Side-Chain Swaps at the Interface Between a Three-Helix Minibinder and the Transcriptional Regulator YhcF

The site addressed here poses a mixed chemical problem: a binder must cover small greasy patches, satisfy polar loops rich in asparagine, and answer an exposed positive charge, all with one compact surface. The target is YhcF, a DNA-binding transcriptional regulator of the GntR family from Eubacteriales, and the binder is a 92-residue minibinder. The structures are computed models, and the statements about binding are likewise predictions, with no measured affinities behind them.

Target sequence: MDFDNTVPIYLQVIRQIKSDLIQGNLQLGEKMLSTRELAIMYQINPNTASRIYKELELEGICFTKRGLGTYVTEDQNVLITIKEEMADTAITQFVESMKSIGFTKEDVVRLVEQHY
Starting binder sequence: SPLTDAELDALFQRLADIRARELRRLAAEAFAGGASEALRRIVDQMIENFADQFYGRLLAMSLSGPPTDADIDALKEEMKEPRVREFERRAQ

Backbone model:
């Protein structure tokens, strides 16, 4: 994965994990990689991998079973929340970009339908 | 023959701290002491990300034993930022 060097790495990996979950590349209830395995996969410091999992636990996306490892939640509402959050972020950025180059609401809707 | 965590940390500290100081020096020279606070924060983030990724690559290459000097030199060259490489050329 190529990282944006101006953005904290842990935020970028969290976004990728959320995307994998929405796309079905990571399943509800799945055992996640250990922090060391995650660090090797993303080629990052294990301390950053630990922070990633702590942040995901704070958001309710994963949890740790003592002695067994870290697991994705089985709560399907988390998928709904993540999908809504990611869609809102993407839509907001897209609309701002379109407005900045002078597109009207009607033009943007037509363009989206054309590319879907 | 994998490196212990302590051995990996020691290798990382020796290599990355020297490199991070060099990158900060080159950035400071390029901006001639006129870097804005926003620009300084961006440079600090770039250095932090470099150190994070450098540690991760050292970990990956050390799984089967200590990396050679040639492996380390290749890694340093591979991980240079384009802007940092340009600053280095101009500073020399």
């Amino acid at each position: 994965m190529d990282f944006d060097n101006t953005v904290p790495i842990y935020l970028q990996v969290i976004r990728q994990i959320k995307s994998d979950l929405i796309q079905g590349n990571l399943q509800l209830g799945e055992k996640m990689l250990s922090t060391r395995e995650l660090a090797i996969m993303y080629q990052i410091n294990p301390n950053t991998a630990s922070r990633i999992y702590k942040e995901l636990e704070l958001e309710g996306i994963c949890f740790t079973k003592r002695g067994l490892g870290t697991y994705v939640t089985e709560d399907q509402n988390v998928l709904i929340t993540i999908k809504e959050e990611m869609a809102d972020t993407a839509i907001t950025q897209f609309v701002e970009s379109m407005k900045s180059i002078g597109f009207t609401k009607e033009d943007v809707v037509r363009l989206v339908e054309q590319h879907y | 023959s994998p490196l212990t965590d302590a051995e990996l940390d020691a290798l990382f500290q020796r290599l990355a701290d020297i490199r991070a100081r060099e990158l900060r020096r080159l950035a400071a020279e390029a901006f001639a002491g006129g870097a804005s606070e926003a620009l300084r924060r961006i440079v600090d983030q770039m250095i932090e990300n470099f150190a994070d990724q450098f540690y991760g690559r050292l970990l990956a290459m050390s799984l089967s034993g200590p990396p050679t000097d040639a492996d380390i030199d290749a890694l340093k060259e591979e991980m240079k930022e384009p802007r940092v490489r340009e600053f280095e050329r101009r500073a020399q």

On the target, one loop runs from Phe3 to Pro8 and leads into a helix carrying Ile9. A second loop, Gln43 to Asn45, leads into a helix that begins near Pro46, while Arg36 and Ile40 lie on a neighbouring helix. The binder meets this surface mostly with its helix 2. There, Asp52 and Asn49 hydrogen-bond to target backbone, and Leu59 and Leu63 cover target Ile40. Asp5 on helix 1 forms a salt bridge with target Arg36.

The first variant carries p.Gln45Val on helix 2 and p.Arg85Asp on helix 3. The predicted change in binding is a large increase, and both swaps are carried forward. Gln45 lies against target Thr6, Val7 and Pro8, and Val45 covers the same three residues. An apolar side chain plausibly suits Val7 and Pro8 better than an amide does. Residue 85 has no steady target contact before or after, so its share is unknown. Elsewhere, the salt bridge to target Arg36 passes from binder Asp5 to Asp9, and binder Gln13 gains a hydrogen bond to target Asn45.

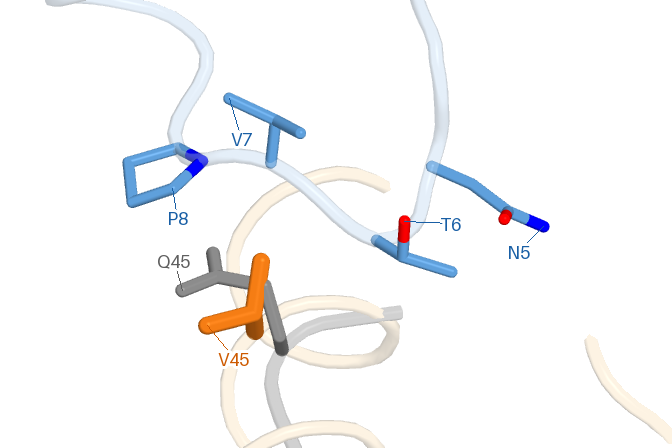
Close-up of p.Gln45Val with target residues Asn5, Thr6, Val7 and Pro8; the old side chain is gray, the new one orange and the target blue. Here and below, any dashes link polar atoms that lie close in one sampled model; the text goes by what most predictions agree on, which may be fewer bonds.

The next variant combines p.Asp5Glu on helix 1 with p.Gly33Ser in a loop. Seemingly, its predicted affinity for the target is about the same as that of the working design, which stays unchanged. In the working design Asp5 only grazes target Arg36; the longer Glu5 rests against it and forms a salt bridge. Since binder Asp9 already pairs with that arginine, a second acid may add little. Residue 33 is away from the target in both forms.

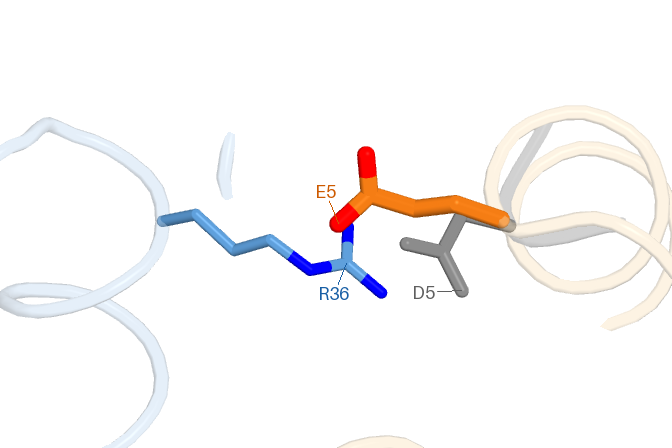
Close-up of p.Asp5Glu with target residue Arg36.

Two neighbouring helix 2 positions change in the variant with p.Arg57Lys and p.Leu59Arg. Owing to these swaps, the modelled complex weakens, and neither is kept. Leu59 covers target Ile40 and Pro46, whereas Arg59 gives up both and places a positive charge close to target Arg36. Binder Leu63 also loses its contact with Ile40. Lys57 does gain a hydrogen bond to target Gln43, but the likely cost of like charges and lost apolar contact appears to outweigh it.

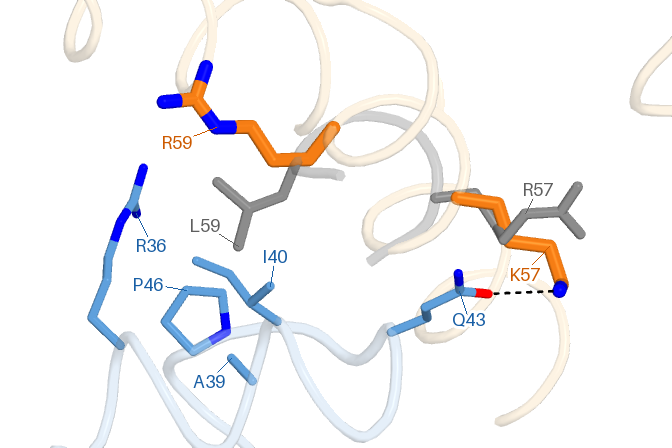
Close-up of p.Leu59Arg and p.Arg57Lys with target residues Arg36, Ala39, Ile40, Gln43 and Pro46.

Position 5 is revisited in the variant p.Asp5Phe with p.Arg57Tyr. Target binding is predicted to be greatly diminished, and the working design stands. Phe5 lies against target Arg36 but has no charge to offer it, and the salt bridge from binder Asp9 disappears as well. Tyr57 loses the slight contact that Arg57 has with target Gln43. Losing the acidic partners of Arg36 is a plausible cause, though the two swaps are not separated.

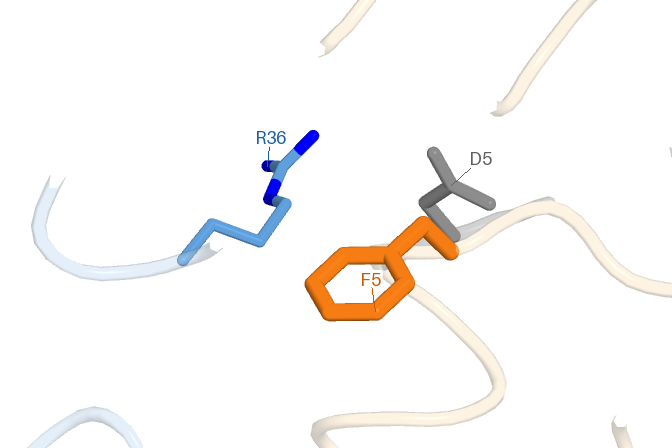
Close-up of p.Asp5Phe with target residue Arg36.

The variant with p.Phe12Leu on helix 1 and p.Glu37Pro on helix 2 alters two residues that do not touch the target. The predicted change in binding is essentially none, and the working design is retained. Neither new side chain reaches the target, which fits the flat result. Proline often disturbs helices, but no penalty is predicted here.

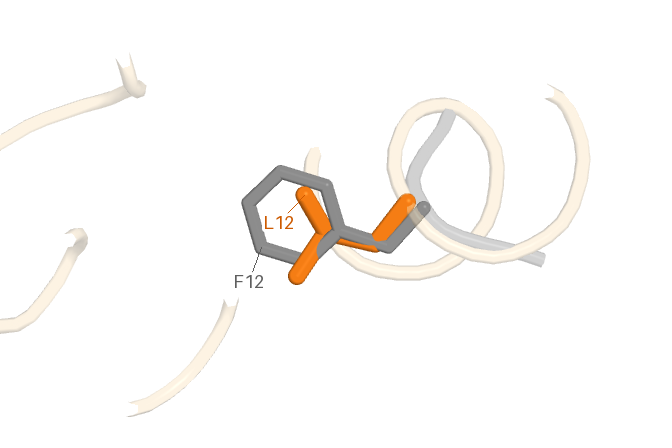
Close-up of p.Phe12Leu, with no target residue near enough to be drawn.

Next, p.Asp5Glu returns, now paired with p.Arg19Phe, also on helix 1. Seemingly, this variant's predicted affinity is higher than that of the working design, and both swaps are carried forward. Glu5 again contacts target Arg36 and forms a salt bridge, just as it does beside p.Gly33Ser, where no gain is predicted. The bridge alone therefore does not explain the improvement. Phe19 has no steady target contact, so any contribution from it would be indirect. Binder Phe50 and Glu86 both gain contact with target Asn5.

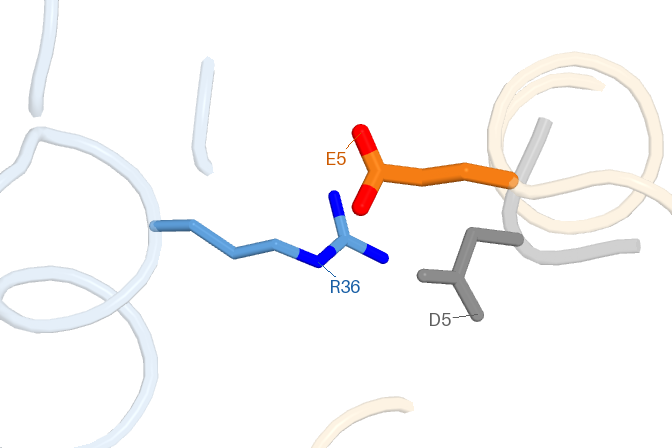
Close-up of p.Asp5Glu with target residue Arg36.

On helix 2, the variant p.Met46Glu with p.Tyr55Leu follows. Owing to the pair, the complex is expected to weaken, and the working design does not change. Met46 touches target Asn5 and Thr6, while Glu46 keeps only Asn5. Tyr55 spans target Asn45 and Pro46, while Leu55 keeps only Asn45. The reduced contact at both places is a reasonable explanation, but the swaps cannot be ranked against each other.

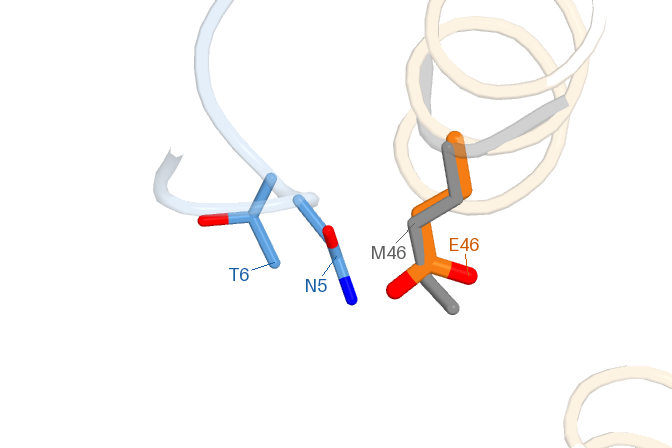
Close-up of p.Met46Glu with target residues Asn5 and Thr6.

The variant p.Tyr55His with p.Met61Leu leaves target binding preserved at about the same predicted level, so the working design stays. His55 still covers target Asn45 and Pro46 and adds a hydrogen bond to Asn45. Another flat, aromatic ring seems able to stand in for tyrosine, although the extra hydrogen bond brings no predicted gain. Residue 61 has no steady target contact in either form.

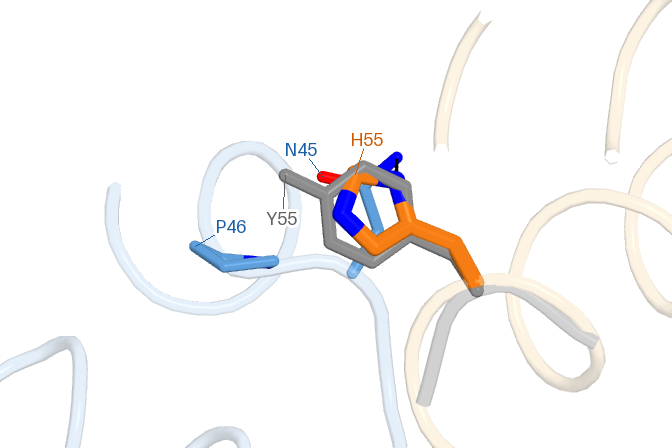
Close-up of p.Tyr55His with target residues Asn45 and Pro46.

A branched aliphatic side chain takes position 55 in the variant p.Tyr55Ile with p.Ser36Val. The predicted change in binding is a large decrease, and neither swap is kept. Ile55 holds on to target Asn45 but loses Pro46, probably because it lacks a broad ring to lay against the proline. Binder Met46 and Phe50 also lose contacts, with target Thr6 and Asn5 respectively. Residue 36, in a loop, does not touch the target.

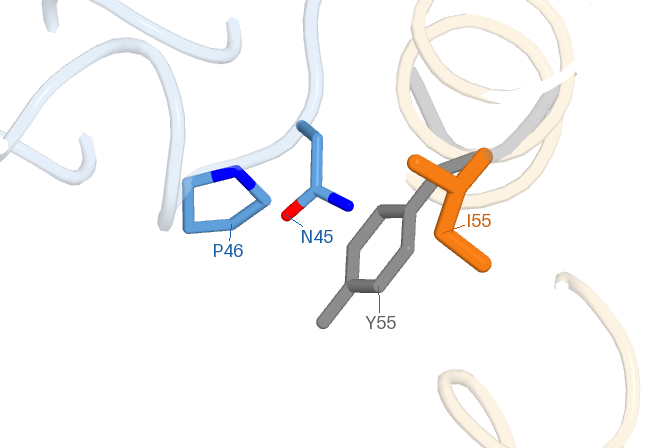
Close-up of p.Tyr55Ile with target residues Asn45 and Pro46.

Two acids are replaced in the variant p.Asp9Gln with p.Asp52His. Seemingly, its predicted affinity is far lower than the working design's, which remains in place. Asp9 forms a salt bridge with target Arg36; neutral Gln9 cannot, and merely grazes Pro46. His52 keeps a hydrogen bond to target Thr48 but loses the one to the backbone of Asn45, along with contacts to Ile9 and Ile44. Both losses plausibly contribute.

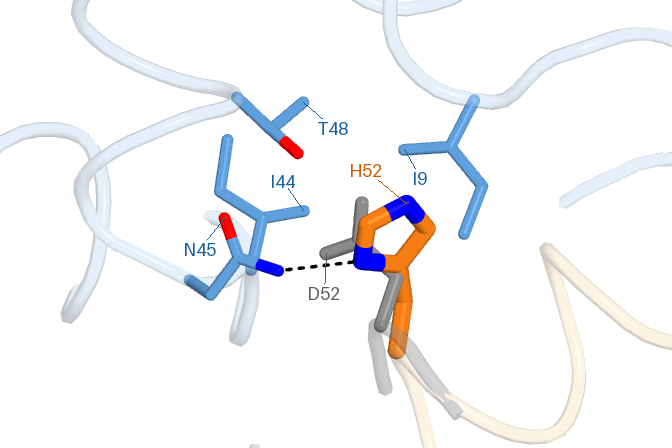
Close-up of p.Asp52His with target residues Ile9, Ile44, Asn45 and Thr48.

The same p.Asp9Gln is then joined by p.Asp52Val. Owing to these swaps, the complex is predicted to weaken greatly, and the working design is kept. The model does not settle on a reliable arrangement, so no new contacts can be described. Valine cannot make the hydrogen bonds that Asp52 offers to target Asn45 and Thr48, which probably matters, but p.Asp9Gln is present here too.

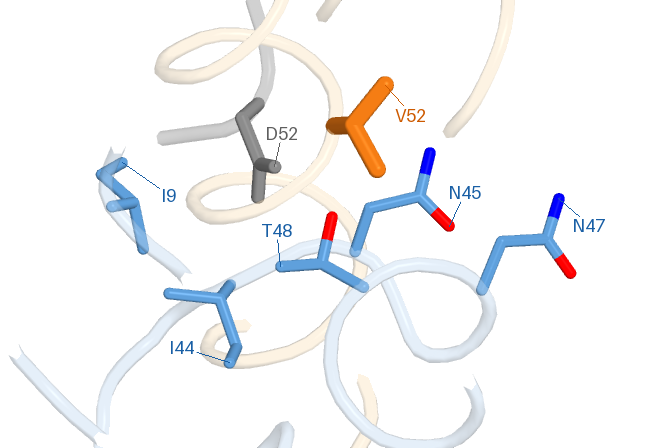
Close-up of p.Asp52Val, laid onto the earlier design's pose, with target residues Ile9, Ile44, Asn45, Asn47 and Thr48.

Histidine reappears at position 55 in the variant p.Tyr55His with p.Ala28Arg. Target binding is again predicted to be preserved at about the same level, and the working design is unchanged. His55 covers target Asn45 and Pro46 and hydrogen-bonds to Asn45, as it does beside p.Met61Leu. Arg28, on helix 1, finds no steady target contact. The repeat supports histidine as a tolerated aromatic here.

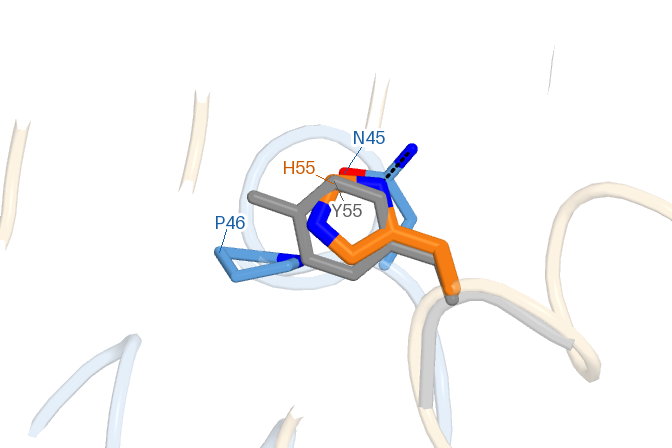
Close-up of p.Tyr55His with target residues Asn45 and Pro46.

The variant p.Asn49Asp with p.Arg90Gly touches helices 2 and 3. The predicted change in binding is a large decrease, so neither swap is carried forward. Asn49 hydrogen-bonds to the target backbone at Asn5, Val7 and Ile9, whereas Arg90 only grazes Thr6. The variant's pose is too uncertain to read contacts from. Replacing a neutral amide with a charged acid may upset that bonding, but the pair leaves this open.

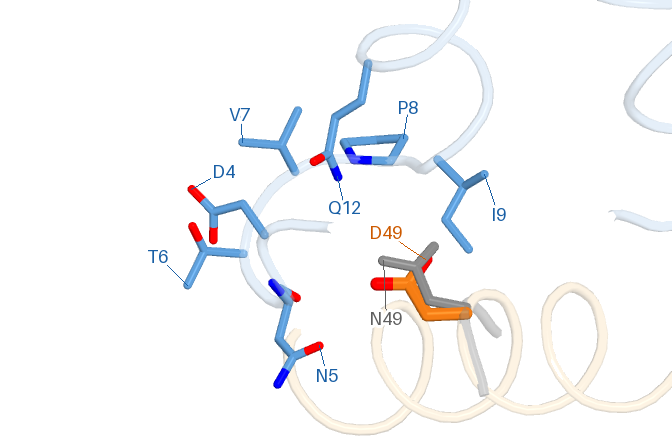
Close-up of p.Asn49Asp with target residues Asp4, Asn5, Thr6, Val7, Pro8, Ile9 and Gln12.

Large aromatics enter in the variant p.Glu5Trp with p.Met46Tyr. Seemingly, its predicted affinity is far lower than that of the working design, which stands. Trp5 lies against target Arg36 and Pro46 but ends the salt bridge, and the one from binder Asp9 goes too. Tyr46 keeps target Asn5 and loses Thr6. As with phenylalanine at position 5, surface contact does not seem to replace negative charge.

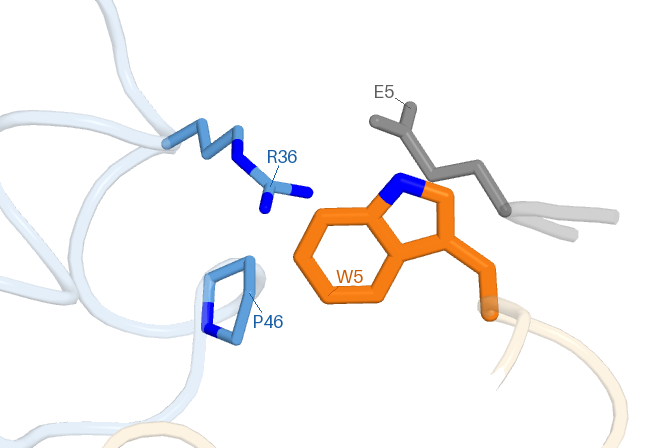
Close-up of p.Glu5Trp with target residues Arg36 and Pro46.

Position 46 changes again in the variant p.Met46Trp with p.Arg57Glu. Owing to the swaps, the modelled complex weakens, and the working design is retained. Trp46 contacts target Asn5 but not Thr6, and binder Asn49 and Glu86 each lose a hydrogen bond at Asn5. The bulkier side chain may disturb its surroundings. Glu57 grazes target Gln43 just as Arg57 does, so its contacts suggest no cause.

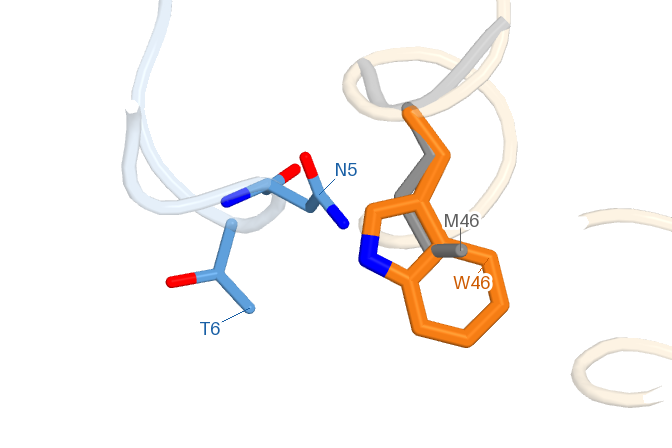
Close-up of p.Met46Trp with target residues Asn5 and Thr6.

The variant p.Phe50Leu with p.Tyr55Phe trims two helix 2 aromatics. Target binding is predicted to be preserved at about the same level, and the working design does not change. Phe55 still covers target Asn45 and Pro46, which suggests that the ring matters more than tyrosine's hydroxyl. Leu50 only grazes Asn5. Binder Met46 loses Thr6 and Glu86 loses its hydrogen bond to Asn5, while Gln53 gains Phe3.

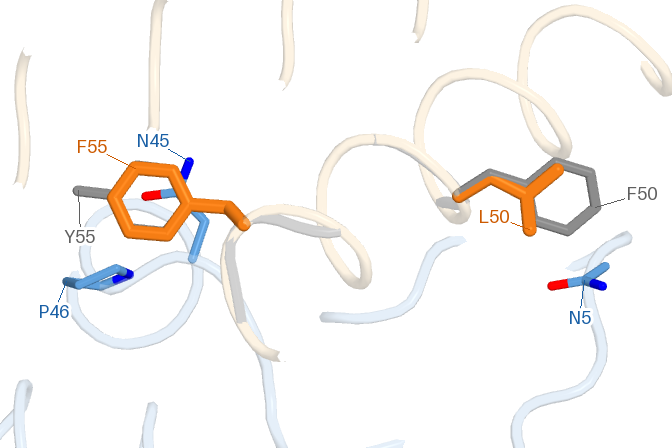
Close-up of p.Tyr55Phe and p.Phe50Leu with target residues Asn5, Asn45 and Pro46.

The best design overall is therefore the one carrying p.Gln45Val, p.Arg85Asp, p.Asp5Glu and p.Arg19Phe, predicted to bind far better than the starting binder.

Final binder sequence: SPLTEAELDALFQRLADIFARELRRLAAEAFAGGASEALRRIVDVMIENFADQFYGRLLAMSLSGPPTDADIDALKEEMKEPRVDEFERRAQ

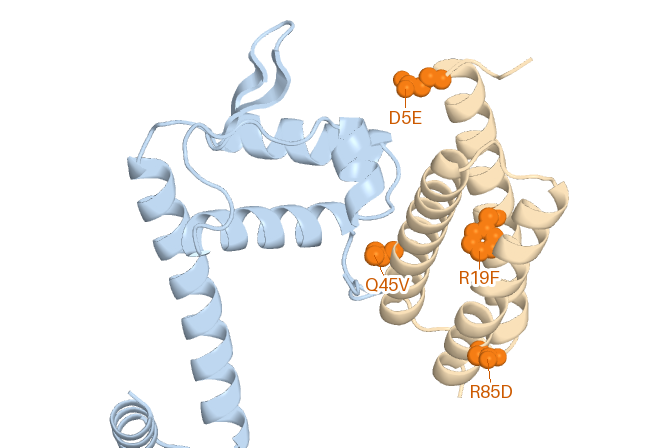
The whole final complex, with the target pale blue, the binder pale orange and the side chains that differ from the start shown as orange spheres.

Taken together, the predictions favor a binder that matches each part of this surface in kind. Target Arg36 wants negative charge from helix 1. Acids at positions 5 and 9 supply it, and the variants that put an aromatic at 5 or glutamine at 9 all fare far worse, though each carries a second swap. Near target Asn45 and Thr48, Asp52 is best left alone, with the caveat that both of its replacements came with p.Asp9Gln. Asn49 likewise appears valuable for its hydrogen bonds to the first loop's backbone.

The greasy patches call for apolar side chains: valine at 45 against Val7 and Pro8, and leucine at 59 against Ile40 and Pro46, where a positive charge should be avoided. Position 55 needs an aromatic ring over Pro46; tyrosine, histidine and phenylalanine all serve, while leucine and isoleucine appear in weaker variants. Methionine is the safest choice at 46, since glutamate, tyrosine and tryptophan all accompany losses, but its contact with Thr6 can vanish without a predicted cost. The hydrogen bond from Glu86 looks similarly dispensable. The benefits seen with p.Arg85Asp and p.Arg19Phe remain unexplained by contacts, and each would need testing on its own.